# Designing a minibinder for an Arachnia DUF4913 protein

The target is a DUF4913 domain-containing protein from Arachnia.

Target sequence: MSEHVDEQAVRDDAVSRLSQEVAQQSALLSQVIERLRQTEARTTTVATRGGKQEAVVLWPWSLDPDRTVEEWERLIVWVDGMCVTHAVTAIPPCWLAHPDLVNQLEALRCAWEIAAANHPGPELIAWYTYSWRPFLGYVQGVDRCRNGHQPDPPATVTDARFHPLAAEQG

Starting binder: MPSKYLIKILESYLEGPSYPGDETAEIKLKLIKEALPFITDEEIEAIYKEVKGKSIKEAVEIFAKAAEEALKR

Computed backbone of the complex, before any changes:
């Protein structure tokens, strides 16, 4: 049957493409490993020499690799609760995919906790008036992702490590 | 606190600006998205229990490894 010959050719092409992808992944992993070894050597050298270099970087919350899964869940649960309690519709359902929204909502959550712990009457009223309402105005004014999620445009950054890989930009 | 948020959290972290020093973020995102149909809900729940108290960076590595293994099955 001629279909059997066609199936063999398709299988051979698939194996060839998968082999090439595995080779590419192996090369990328080797580069990552080498960069990690270089980073470890720099960190160890800096610590040994008294640690004046940028050994600790304070990342925005959404970029911080040290935030735990539980911390992310706490934010999500709090945001859902606020939206249900206040009938909020301005925050797009895809807010997790927008680092500016993630970072602003976490700052709001932290300020809310402090206000509630200190003086829940007057400080919560101030929080709503001066923090929550302006944030909702910001989100509504930006009006992002009205017709479904769209990725943020690429930012202008100096350090290439903050850029997505070139393949994602294509 | 079930595992329903885990995938969204991992994808959100990987889809944003690349975390400095993680040049494989795009590959990990592809692996996770391609592997999801082959990972059972029970496996996702087990991974969630393992990574719940761990950093997002470590959770990404653990899930990406599980995704790679699922694609090899």
């Amino acid at each position: 049957m001629s279909e059997h010959v066609d199936e063999q050719a398709v299988r051979d092409d698939a194996v060839s493409r998968l082999s090439q992808e595995v080779a590419q992944q192996s090369a990328l992993l080797s580069q990552v490993i080498e960069r990690l070894r270089q980073t470890e050597a720099r960190t160890t050298t800096v610590a040994t020499r008294g640690g004046k270099q940028e050994a600790v970087v304070l990342w925005p919350w959404s970029l911080d690799p040290d935030r735990t899964v539980e911390e992310w869940e706490r934010l999500i649960v709090w945001v859902d609760g606020m939206c249900v309690t206040h009938a909020v519709t301005a925050i797009p359902p895809c807010w997790l995919a927008h680092p500016d929204l993630v970072n602003q909502l976490e700052a709001l959550r932290c300020a809310w906790e402090i206000a509630a712990a200190n003086h829940p009457g007057p400080e919560l009223i101030a929080w709503y008036t001066y923090s929550w309402r302006p944030f909702l105005g910001y989100v509504q004014g930006v009006d992002r992702c009205r017709n479904g999620h769209q990725p943020d445009p690429p930012a202008t950054v100096t350090d290439a490590r903050f850029h997505p890989l070139a393949a994602e930009q294509g | 606190m079930p595992s329903k948020y885990l995938i969204k959290i991992l994808e959100s972290y990987l889809e944003g600006p690349s975390y400095p020093g993680d040049e494989t973020a795009e590959i990990k995102l592809k692996l996770i998205k391609e592997a999801l149909p082959f990972i059972t809900d029970e496996e996702i729940e087990a991974i969630y229990k393992e990574v719940k108290g761990k950093s997002i960076k470590e959770a990404v590595e653990i899930f990406a490894k599980a995704a790679e293994e699922a694609l090899k099955r």

All structures and outcomes here are computed predictions, and none has been confirmed by experiment.

## Binder helix 3 and the region after helix 1

The first round swaps Val51 to Asn in binder helix 3, where the valine only grazes the target's Val69. True or false: the variant is predicted to bind less tightly than the starting design, our incumbent?

True. Asn51 still grazes Val69, and the pose shifts. A polar amide may suit this hydrophobic spot less well, though the contacts say little.

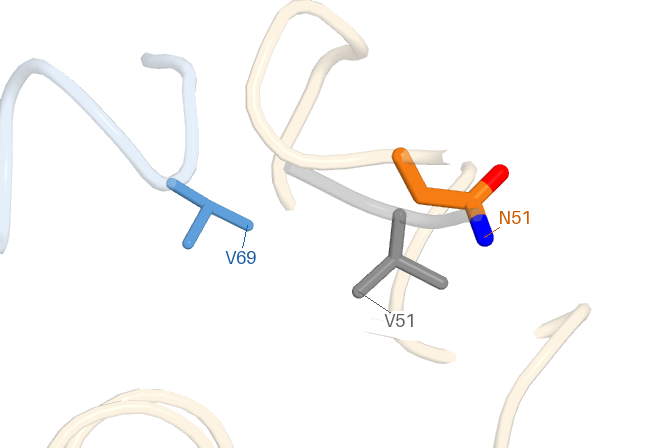
Val51 to Asn beside the target's Val69, with the old side chain gray, the new one orange and target residues blue. Here and below, any dashes link polar atoms that lie close in one sampled model; the discussion ignores those that don't recur across predictions.

Tyr19 in helix 1 rests on the target's Trp59. In the model, does Tyr19 to Ser, together with Val51 to Glu near the target's Val69, tighten or loosen the complex?

It loosens the modelled complex greatly, leaving no reliable pose. Losing an aromatic contact and placing charge beside a valine are both plausible causes.

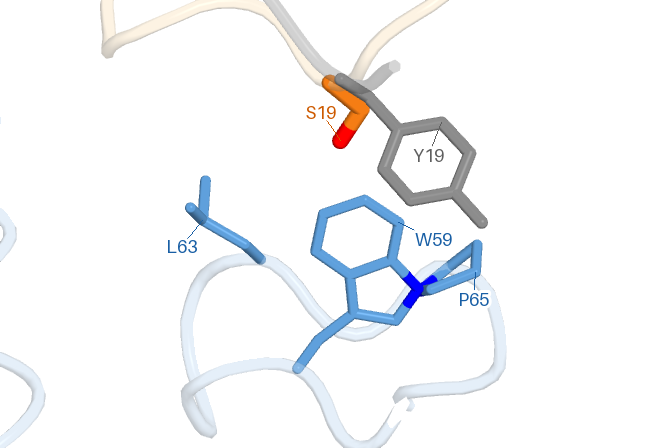
Tyr19 to Ser, with the target's Trp59, Leu63 and Pro65.

The binder's Pro20 lies in a loop and brushes the target's Arg161. Does Pro20 to Arg damage binding?

It does; predicted binding suffers. Arg20 finds no steady partner, and the shifted binder loses backbone hydrogen bonds to the target's Pro65. Proline's rigidity may help hold the loop in shape.

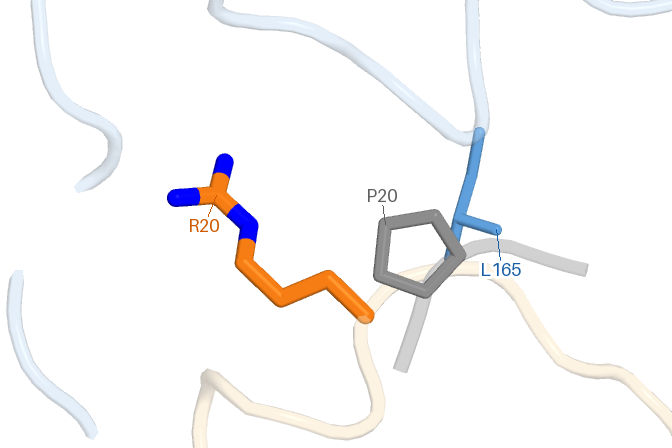
Pro20 to Arg near the target's Leu165, with the old binder laid onto the new pose.

## Helix 2 and its surroundings

Glu26 in binder helix 2 has no steady contact with the target. Could Glu26 to Met give a tighter hold?

No, the predicted hold is looser. Met26 has no partner either, yet the pose moves and the binder's Ile56 loses backbone hydrogen bonds to the target's Pro65 and Arg67. The contacts do not explain why.

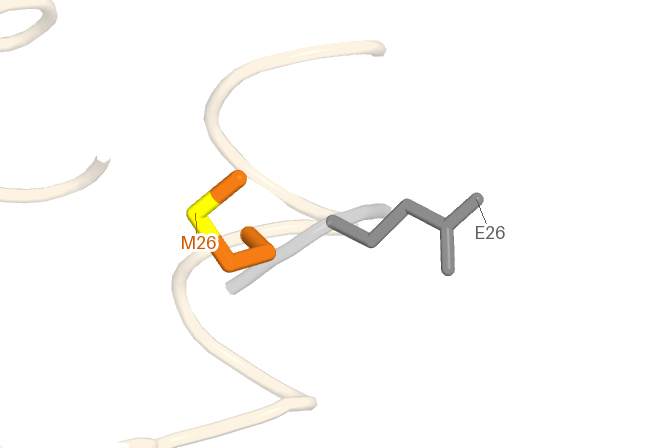
Glu26 to Met, with the old binder laid onto the new pose and no target residue close enough to draw.

This round changes Tyr19 to Asn alone, replacing the ring that lies on the target's Trp59. How would you characterise the outcome?

Predicted binding is impaired. Asn19 makes no steady contact, and the shifted binder loses its Tyr13 packing on the target's Leu63. In the starting pose, the ring probably offers a surface that a small amide cannot.

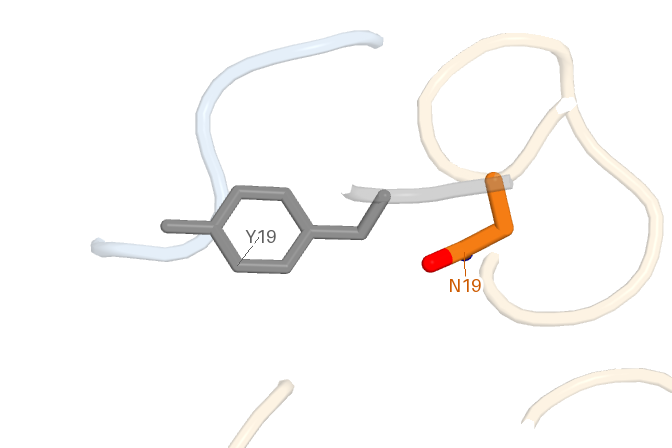
Tyr19 to Asn, with the old binder laid onto the new pose and no target residue within drawing range.

## Around the target's Pro65 to Glu73

Glu23 in binder helix 2 has no steady partner, while the binder's loop residue Ser55 sits against the target's Asp66. Do Glu23 to Asn and Ser55 to Trp cost us anything?

Yes, much predicted binding is lost, and no dependable pose emerges. Tryptophan may crowd a loop whose backbone hydrogen-bonds to the target, but the two swaps cannot be separated.

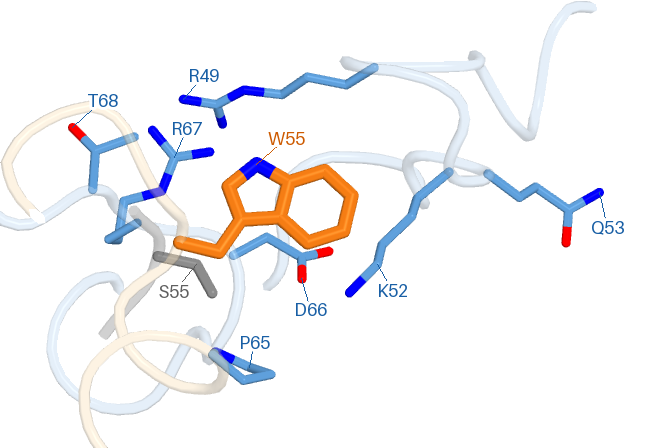
Ser55 to Trp, with target residues including Pro65, Asp66, Arg67 and Thr68.

Tyr48 in binder helix 3 packs against the target's Glu73 and hydrogen-bonds to it. True or false: Tyr48 to Trp is predicted to bind less tightly than the incumbent?

True. Trp48 lies on the target's Val69 and Glu73 without the hydrogen bond, while the binder's Leu6 loses Val69. The larger ring may be displacing a useful neighbour.

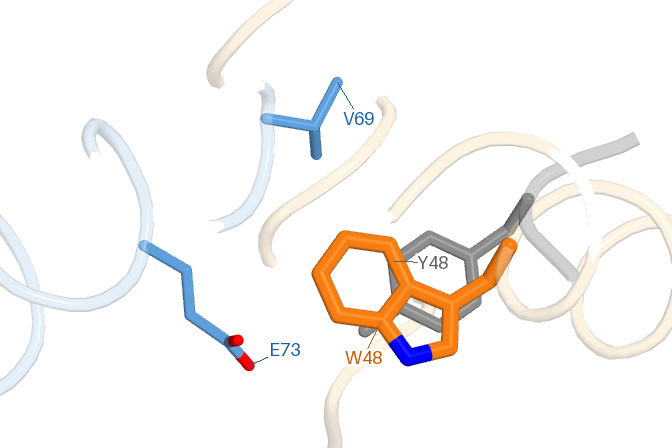
Tyr48 to Trp, with the target's Val69 and Glu73.

## Along helix 1

The binder's Gly16 has no side chain and no steady target contact. In the model, does Gly16 to Met tighten or loosen the complex?

It tightens the modelled complex, and this variant becomes the incumbent. Met16 nestles against the target's Ser62, Trp72, Ala97 and Pro99, and the binder's Glu15 gains a hydrogen bond to the target's His149. The flexible, nonpolar side chain probably fills a largely hydrophobic hollow that glycine leaves empty.

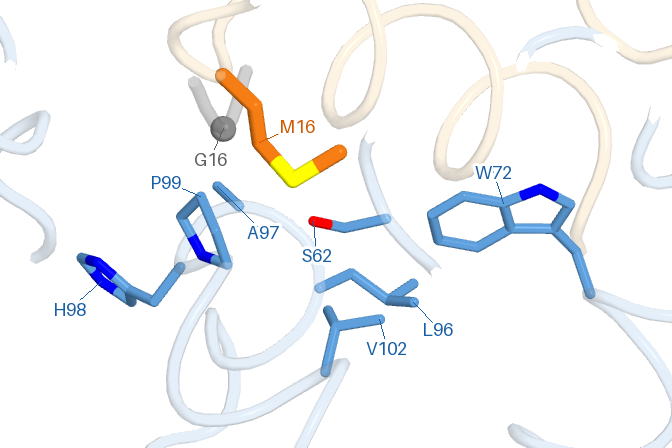
Gly16 to Met, with target residues including Ser62, Trp72, Ala97 and Pro99.

In the new incumbent, Pro17 only skims the target's Leu63, Pro99 and Pro153, and Tyr19 only skims Leu63. Do Pro17 to Leu and Tyr19 to Asp together damage binding?

They don't; predicted binding is stable, and the incumbent stays. Leu17 grazes the target's Leu63, and Asp19 grazes its Pro151 and Asp152. Trading light contacts for light contacts may change little, or opposing effects may cancel.

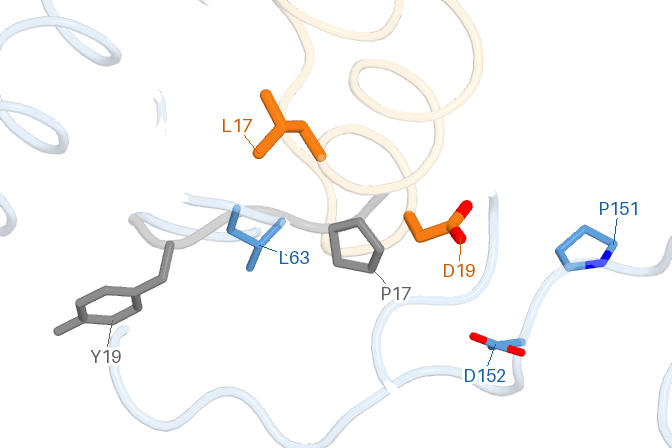
Tyr19 to Asp and Pro17 to Leu, with the target's Leu63, Pro151 and Asp152 and the old binder laid onto the new pose.

The binder's Glu15 hydrogen-bonds to the target's His149 and packs on it and Pro151, while Ile27 in helix 2 has no steady target contact. Could Glu15 to Gln with Ile27 to Pro give a tighter hold?

No, the predicted hold is looser. Gln15 merely brushes the target's Ala97, and Pro27 has no partner. The lost histidine bond could be responsible, as could a proline disturbing helix 2.

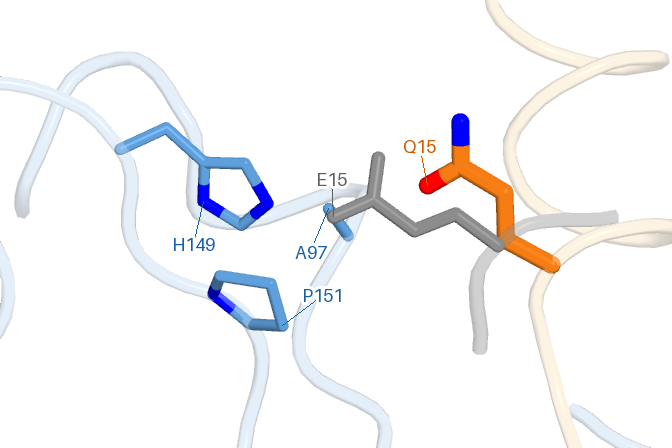
Glu15 to Gln, with the target's Ala97, His149 and Pro151.

Next come Tyr19 to Phe, where the tyrosine skims the target's Leu63, and Phe38 to His, at a helix 2 position with no steady target contact. How would you characterise the outcome?

Predicted binding is essentially unchanged, so neither swap is kept. Phe19 skims Leu63 as before, and His38 finds no partner. The tyrosine hydroxyl seems to do little in this pose.

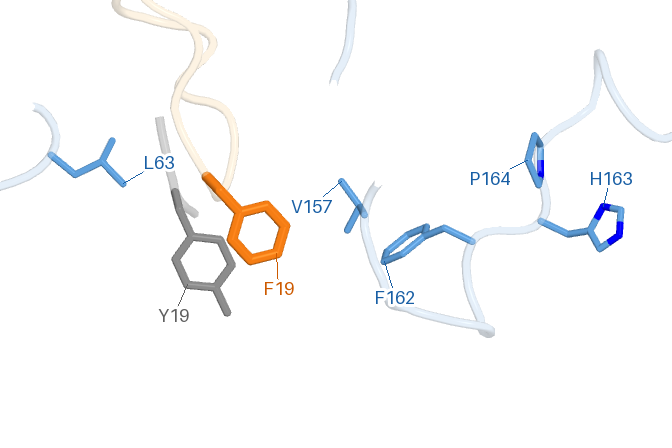
Tyr19 to Phe, with the target's Leu63, Val157, Phe162, His163 and Pro164.

The binder's Ile9 packs against the target's Trp72 and Ile76. Does Ile9 to Arg cost us anything?

Yes, the predicted loss is large, and the model cannot place the binder with confidence. Arginine probably forces a charge into a hydrophobic patch that isoleucine fits well.

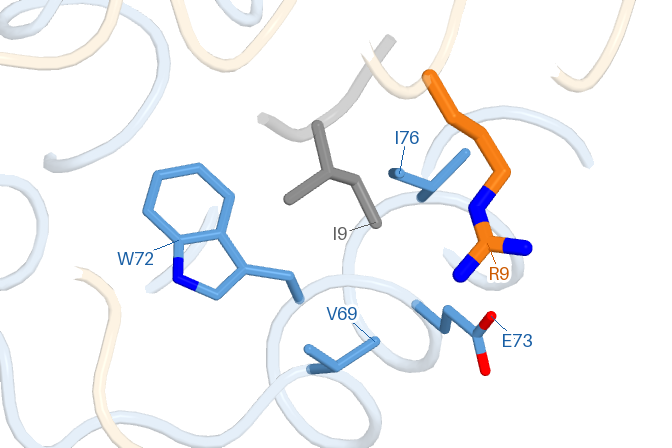
Ile9 to Arg, laid onto the earlier design's pose, with the target's Val69, Trp72, Glu73 and Ile76.

The binder's Tyr5 lies on the target's Glu73 and Ile76 and hydrogen-bonds to its Asp80, while Pro17 makes only glancing contacts. True or false: Tyr5 to Arg with Pro17 to Leu is predicted to bind less tightly than the incumbent?

False; it is predicted to bind far more tightly and becomes the incumbent, keeping Met16. Arg5 retains the packing and forms a salt bridge with Glu73. In a shifted pose, Leu17 packs on the target's Leu63, Pro164 and Leu165, and Met16 also reaches the target's His98 and Val102. Charge pairing and added nonpolar contact may both help, but neither swap is tested alone.

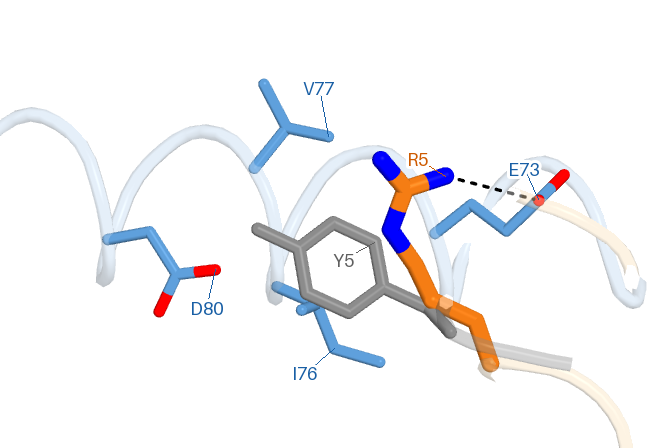
Tyr5 to Arg, with the target's Glu73, Ile76, Val77 and Asp80.

## The two flanks: helix 3 and the Asp22 loop

The binder's Tyr48 still hydrogen-bonds to the target's Glu73, and Lys52 packs on the target's Glu70 and bonds to it backbone to backbone. In the model, do Tyr48 to Met and Lys52 to Ser tighten or loosen the complex?

Neither; the modelled complex is about as tight, and the incumbent stays. Met48 makes no steady contact, but Ser52 and the backbone of binder Gly53 hydrogen-bond to Glu70, while binder Met1 settles on the target's Val69 and Glu73. These gains may offset the losses.

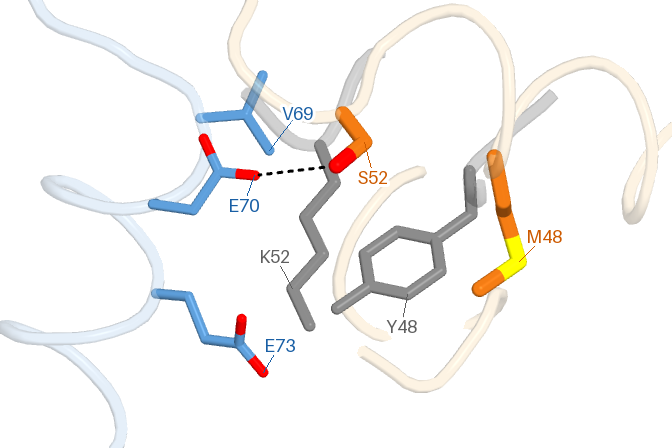
Lys52 to Ser and Tyr48 to Met, with the target's Val69, Glu70 and Glu73.

The binder's Asp22 now packs on the target's His163, Leu165 and Ala166 and hydrogen-bonds to the backbone of the latter two. Glu15 still bonds to the target's His149. Do Glu15 to Asp and Asp22 to Trp damage binding?

They do; predicted binding suffers badly. Asp15 only grazes the target's Ala97, and Trp22 only grazes its Trp59, Phe162 and His163. Aspartate may be too short to reach His149, and tryptophan lacks a carboxylate to accept the backbone bonds. Either could drive the loss.

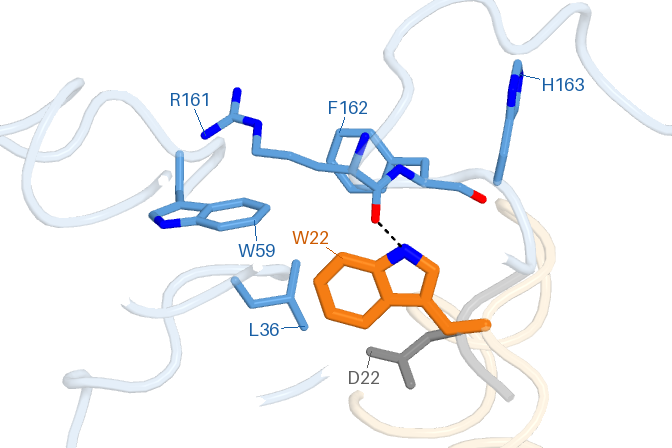
Asp22 to Trp, with target residues including Trp59, Phe162 and His163 and the old binder laid onto the new pose.

The binder's Ser12 sits against the target's Leu96 and Ala97, and Asp22 holds the target backbone at Leu165 and Ala166. Could Ser12 to Gln with Asp22 to Glu give a tighter hold?

No, the predicted hold is much looser. Gln12 keeps Leu96 and bonds to the backbone of Ala97, but Glu22 has no steady partner, and Met16 loses the target's His98 and Val102 as the pose shifts. Both new side chains are longer, and either may spoil a close fit.

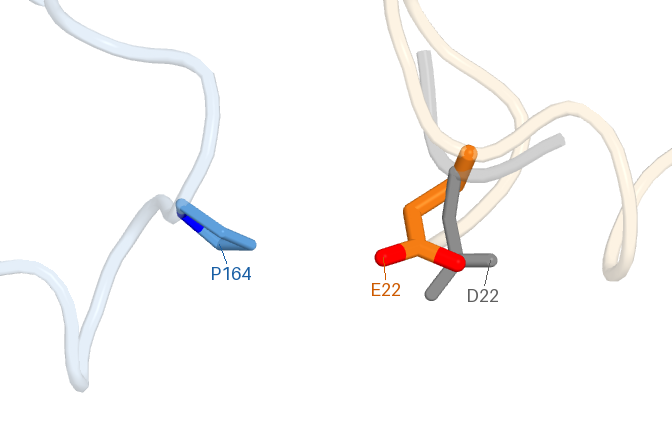
Asp22 to Glu near the target's Pro164, with the old binder laid onto the new pose.

This round makes Tyr48 to Met alone, removing the ring that packs on and bonds to the target's Glu73. How would you characterise the outcome?

Predicted binding is about unchanged, and the incumbent stays. Met48 has no steady contact, and the binder's Lys52 loses the target's Glu70 while Gly53 gains a backbone bond to it. Tyr48's hydrogen bond appears dispensable here, so tryptophan's earlier penalty more likely reflects bulk, although that round used a different incumbent.

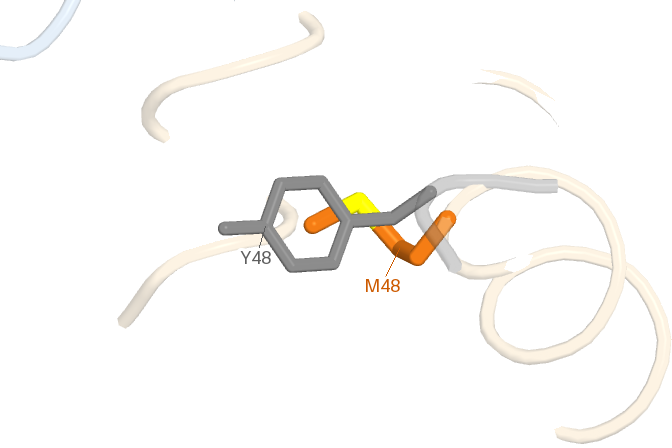
Tyr48 to Met, with the old binder laid onto the new pose and no target residue near enough to draw.

## What the target wants

The best design carries Tyr5 to Arg, Gly16 to Met and Pro17 to Leu. It has a confident modelled interface and is predicted to bind far better than the start.

Final binder: MPSKRLIKILESYLEMLSYPGDETAEIKLKLIKEALPFITDEEIEAIYKEVKGKSIKEAVEIFAKAAEEALKR

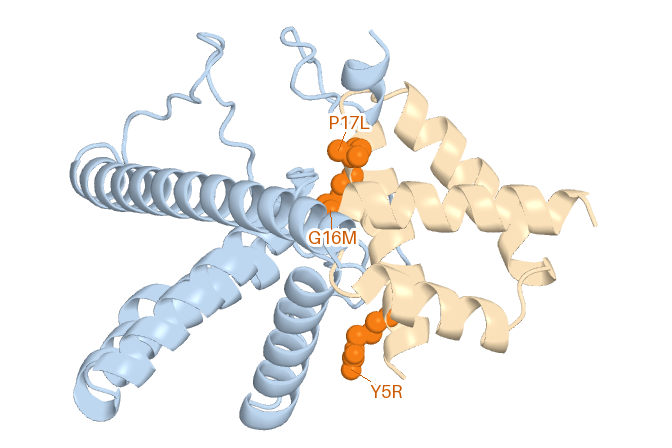
The whole final complex, with the target pale blue, the binder pale orange and the changed side chains as orange spheres.

The predictions favor a nonpolar face on binder helix 1. Ile9 covers the target's Trp72 and Ile76, and a long, flexible Met16 fills the hollow by its Trp72, Ala97 and Pro99. These two positions have direct support from single swaps. Leu17 against the target's Leu63, Pro164 and Leu165, and a positive Arg5 beside its Glu73, are favored as a pair.

Around that core, the predictions favor keeping Glu15 for the target's His149, a small Ser12 against its Leu96 and Ala97, and a short, acidic Asp22 for its backbone at Leu165 and Ala166, although all of this evidence comes from paired swaps. Tyr19 and Pro20 also look worth keeping, with Tyr19 now packing on the target's Pro99, Pro151 and Asp152. Binder residues 52 to 57 supply backbone hydrogen bonds along the target's Pro65 to Glu70, while position 48 tolerates methionine.

The predictions disfavor arginine at binder position 9, tryptophan at 48 and asparagine at 51. They also suggest caution with bulk at 55 and with side chains of a different length at 12, 15 and 22.